Researcher: The target is the MD-2-related lipid-recognition domain-containing protein from Chironomus.

Target sequence: MKYLFCLIIALSFGLYQAFWTECPGSGVIGPDSITSPNCTIDRCRVTRGQLLSADILVTWSGSHSELRTRITAFLLGIGINLPIDYPFDNVCNVLMLPDGSSLSCPTVPNVQNRIPLEMLISSAYPAMNNARVQVDFFDGSERVACGLLTAVDIL

Starting minibinder: SEEIRQLARLARAFMKAIEELERELREAEEDDEDERERQRRYLRRQMKNLRSALREVLRALEAQ

Modeller: All structures and binding effects here are computed, and only experiments could confirm them.

Researcher: What happens with L to F at position 10 and E to Q at position 24, in the binder's first helix?

Modeller: That variant is expected to be a weaker binder. L10 rests against the target's hydrophobic L75, L76 and I78, while E24 makes no lasting contact. A rigid ring may fit there less well than leucine, but the variant cannot be placed reliably, and neither mutation is isolated.

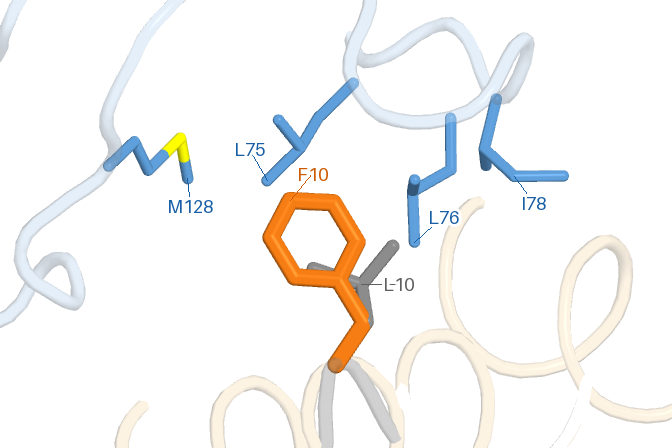
L to F at position 10, overlaid on the baseline pose near target L75, L76, I78 and M128, with the old side chain gray, the new orange and target residues blue. The close-ups each come from a single predicted structure, whose polar contacts are dashed; some don't hold up in repeat predictions, and the text doesn't count them.

Researcher: And E to L at position 56, in the second helix?

Modeller: A weaker binder is expected. E56 lies against the target's I78, seemingly a good partner for leucine, yet no dependable binding arrangement emerges. The contacts don't explain the loss.

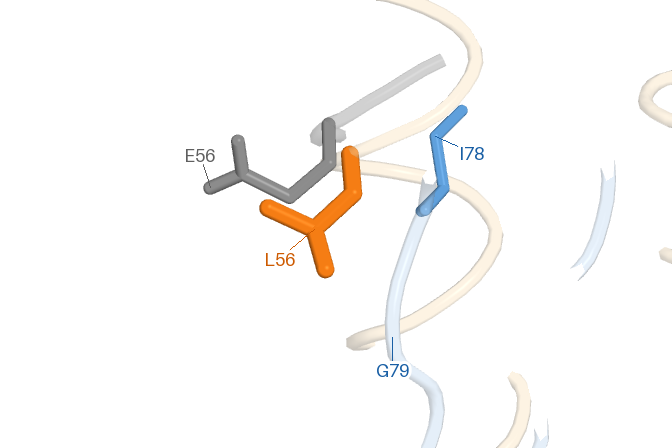
E to L at position 56, beside target I78 and G79.

Researcher: What about A to G at position 17 with Q to F at position 46?

Modeller: The pair is expected to give a much weaker binder, with uncertain placement. In the baseline, A17 grazes target A124 and Q46 leans on target P83. Glycine can loosen a helix and phenylalanine might crowd the site, so either could contribute.

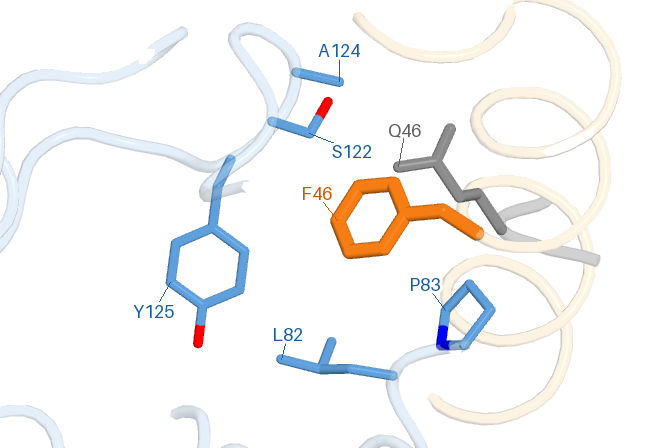
Q to F at position 46, among target L82, P83, S122, A124 and Y125.

Researcher: Suppose we combine Q to E at position 6 and N to F at position 49.

Modeller: Predicted binding is about unchanged. Position 6 still touches target L76. F49 gives up asparagine's hydrogen bond to the backbone of target N81 but spreads across I80, N81, L82, P83 and Y125. Elsewhere, hydrogen bonds appear while the binder's L10 and Y42 lose packing, so gains and losses may cancel.

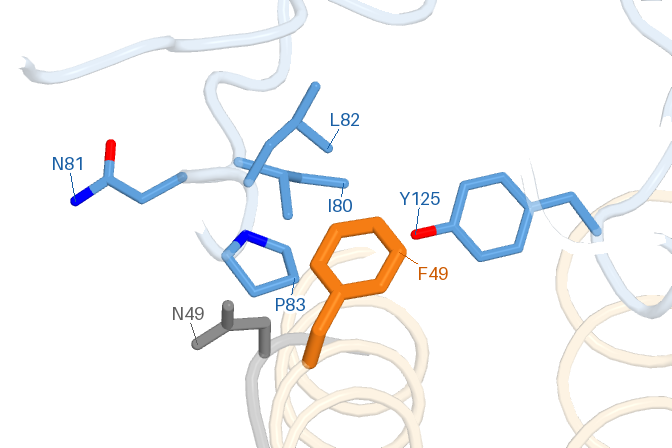
N to F at position 49, with target I80, N81, L82, P83 and Y125.

Researcher: How do E to M at position 20 and E to D at position 24 fare?

Modeller: This is expected to be a comparable binder. M20 loses glutamate's contact with target A124, and position 24 still has no steady partner. The binder's L10 also slips off target L76, at little apparent cost.

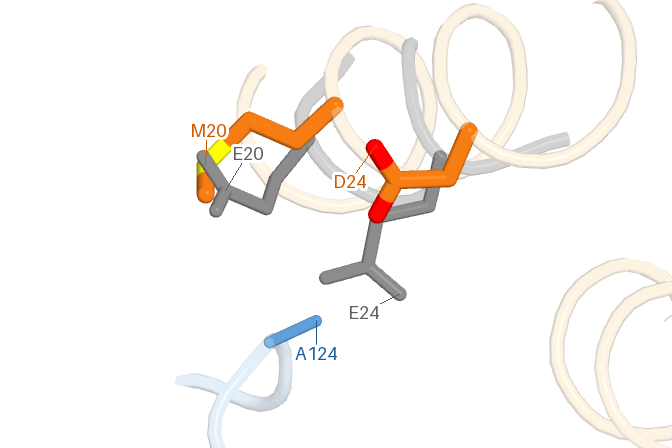
E to M at position 20 and E to D at position 24, near target A124.

Researcher: And A to M at position 13 with V to L at position 57?

Modeller: Expect a much weaker binder. The binder's A13 sits against target P126, and its V57 against target I78. Both replacements are larger and might hold the helices off the surface, though the model settles on no clear arrangement.

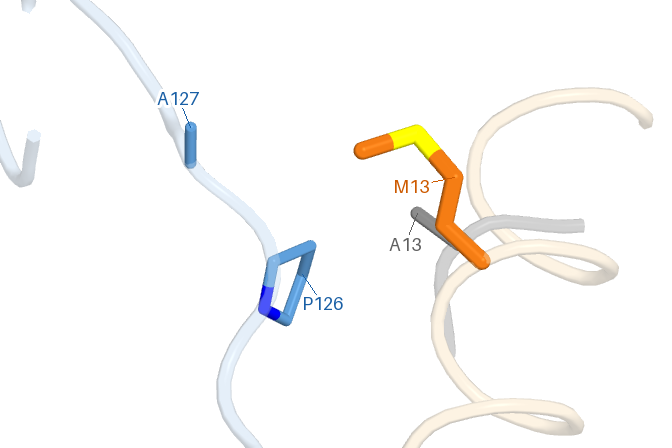
A to M at position 13, beside target P126 and A127.

Researcher: What follows from E to D at position 20 and E to H at position 56?

Modeller: Again, the expectation is a much weaker binder, without a trustworthy placement. The original glutamates touch target A124 and I78 respectively. Aspartate is shorter and less suited to helices, while histidine brings a ring, but their effects cannot be separated.

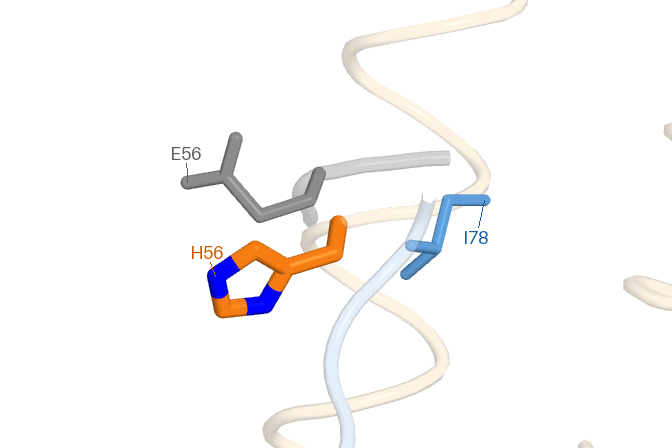
E to H at position 56, next to target I78.

Researcher: How about L to F at position 10 with V to T at position 57?

Modeller: It is expected to be a far weaker binder. Both original residues meet target I78, and threonine puts a hydroxyl where valine offers a methyl. That may spoil a hydrophobic patch, although the variant's position is too uncertain to tell.

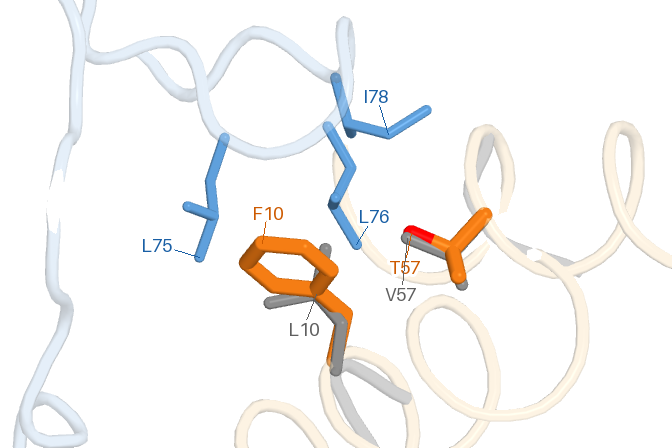
L to F at position 10 and V to T at position 57, overlaid on the baseline pose near target L75, L76 and I78.

Researcher: What does E to Q at position 20 do alone?

Modeller: It is expected to make a stronger binder, and becomes the baseline. Q20 keeps the contact with target A124, while the binder's Y42 loses contact with target D85. A neutral amide of glutamate's length may suit this uncharged loop better, though no new contact explains the gain.

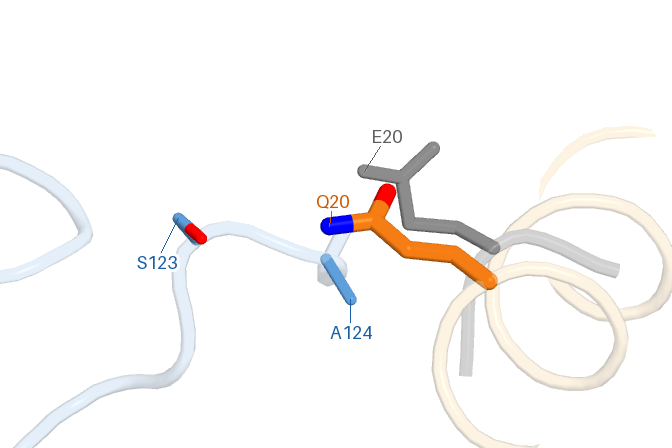
E to Q at position 20, beside target S123 and A124.

Researcher: On that baseline, what about R to V at position 45 and K to R at position 48?

Modeller: The variant is expected to be a stronger binder, so both mutations carry forward. V45 gives up arginine's salt bridge to target D85 but stays against P83, and the binder's Y42 gains a hydrogen bond to that proline's backbone. Position 48 has no steady partner before or after. Compact nonpolar packing may suit the proline, but neither mutation can take sole credit.

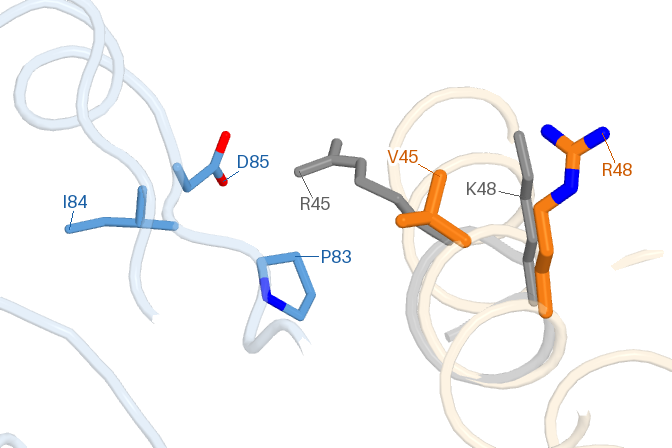
R to V at position 45 and K to R at position 48, near target P83, I84 and D85.

Researcher: And Q to A at position 46 with N to F at position 49?

Modeller: A much weaker binder is expected. Q46 packs against target P83 and hydrogen-bonds to Y125 in this baseline, whereas alanine only brushes S122 and Y125. F49 trades hydrogen bonds with target N81 for broad packing, but the binder shifts, and its A17 and Q20 leave target A124. Perhaps glutamine helps hold the alignment.

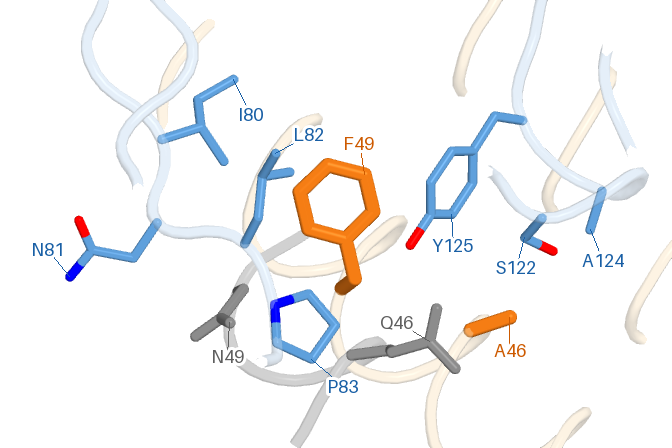
N to F at position 49 and Q to A at position 46, with target I80, N81, P83, S122 and Y125.

Researcher: What comes of Y to K at position 42 and V to I at position 57?

Modeller: They are expected to produce a far weaker binder, with no reliable placement. Lysine removes the ring that rests on target P83, and isoleucine adds bulk beside target I78. Every replacement of the binder's V57 so far accompanies a large drop, though always alongside another mutation.

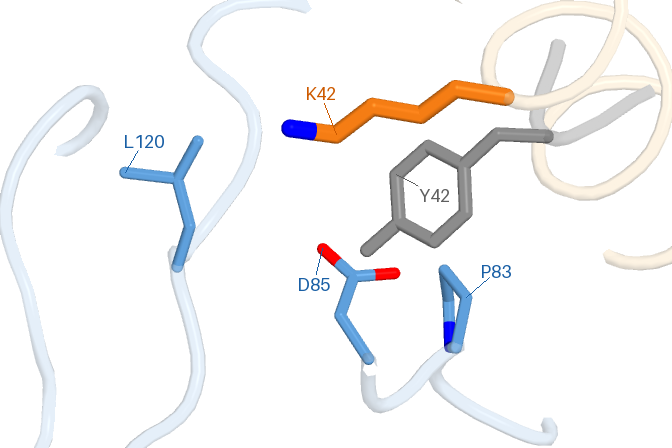
Y to K at position 42, near target P83, D85 and L120.

Researcher: What if A to G at position 17 joins N to F at position 49?

Modeller: This is expected to be a stronger binder, and it becomes the baseline. F49 replaces the hydrogen bonds to target N81 with packing across I80, N81, L82, P83 and Y125, a largely nonpolar surface suited to a ring. G17 only skims target A124. The binder's F14 now reaches target I80, Q20 hydrogen-bonds to target S123 and Q46 packs against target Y125, while Y42 leaves target P83. Glycine may let the helix settle closer, but both mutations also appear in poorer variants, so context seems to matter.

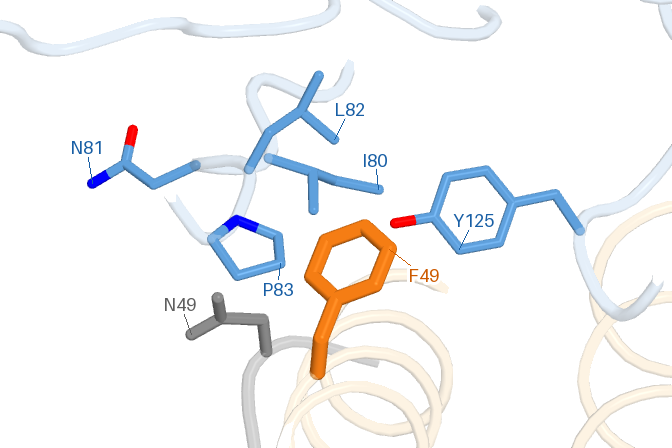
N to F at position 49, against target I80, N81, L82, P83 and Y125.

Researcher: Does A to E at position 8 matter?

Modeller: An equally strong binder is expected, so the baseline stands. Neither residue makes steady contact with the target, which probably explains the tolerance.

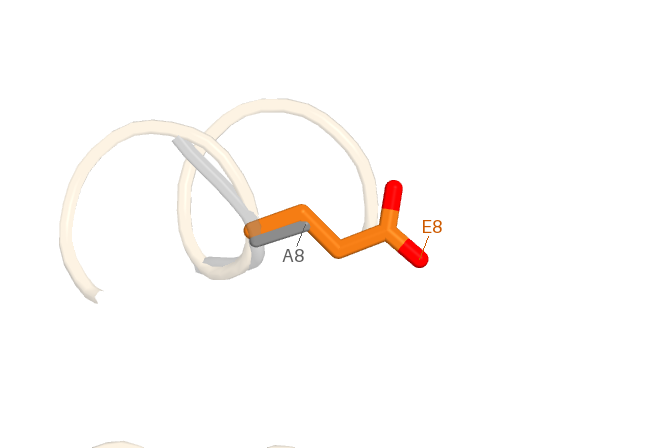
A to E at position 8, with no target residue close enough to draw.

Researcher: And A to R at position 13 with Q to H at position 46?

Modeller: That is expected to be a weaker binder. R13 keeps contact with target P126 and adds a hydrogen bond to the backbone of A127. H46 retains the packing and hydrogen bond with target Y125 and also touches S122. However, the binder's L10 loses target P126, so the extra contacts may come with a poorer fit.

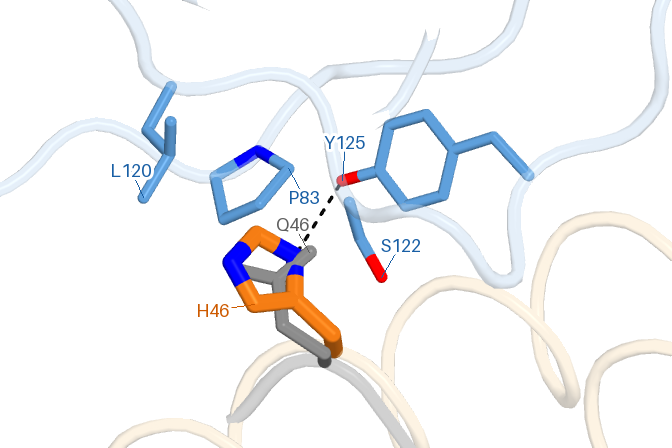
Q to H at position 46, among target P83, L120, S122 and Y125.

Researcher: What about Q to R at position 6 with Q to H at position 46?

Modeller: Here too, a weaker binder is expected. Position 6 stays against target L76, and H46 again engages target S122 and Y125. Histidine is common to both variants and may fit less well than flexible glutamine, but the contacts show no clear cause.

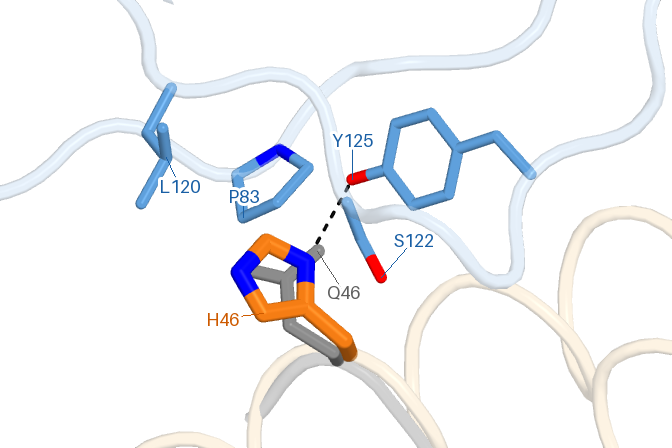
Q to H at position 46, near target P83, L120, S122 and Y125.

Researcher: Which design is best overall?

Modeller: The one carrying G17, Q20, V45, R48 and F49. It is expected to be a much stronger binder than the start, and its interface is predicted with confidence.

Final sequence: SEEIRQLARLARAFMKGIEQLERELREAEEDDEDERERQRRYLRVQMRFLRSALREVLRALEAQ

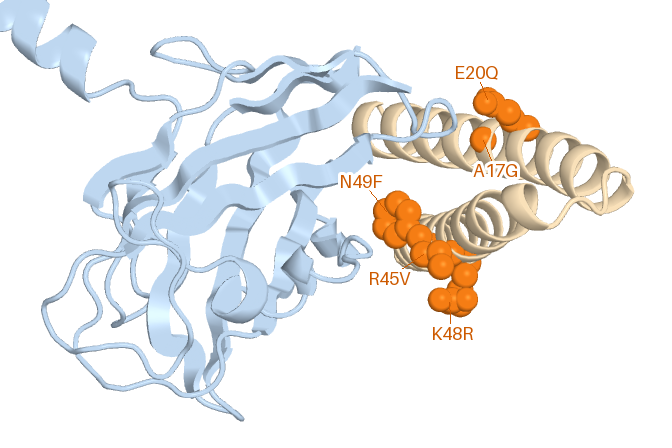
The final complex, with the target pale blue, the binder pale orange and side chains that differ from the start as orange spheres.

Researcher: What does this target want from a binder?

Modeller: The predictions favor hydrophobic coverage of the target's L75 to P83 stretch and its A124 to P126 loop. On the binder, L10, F14 and L50 supply that packing, with small alanines at 13 and 53, compact V45, and aromatic F49 in the company of G17. Neutral glutamines at 20 and 46 hydrogen-bond to target S123 and Y125, while the salt bridge to target D85 appears dispensable.

The predictions disfavor leucine at binder position 56. Less certainly, since these mutations come in pairs, they argue against enlarging positions 10 and 13 or replacing Q46 or V57.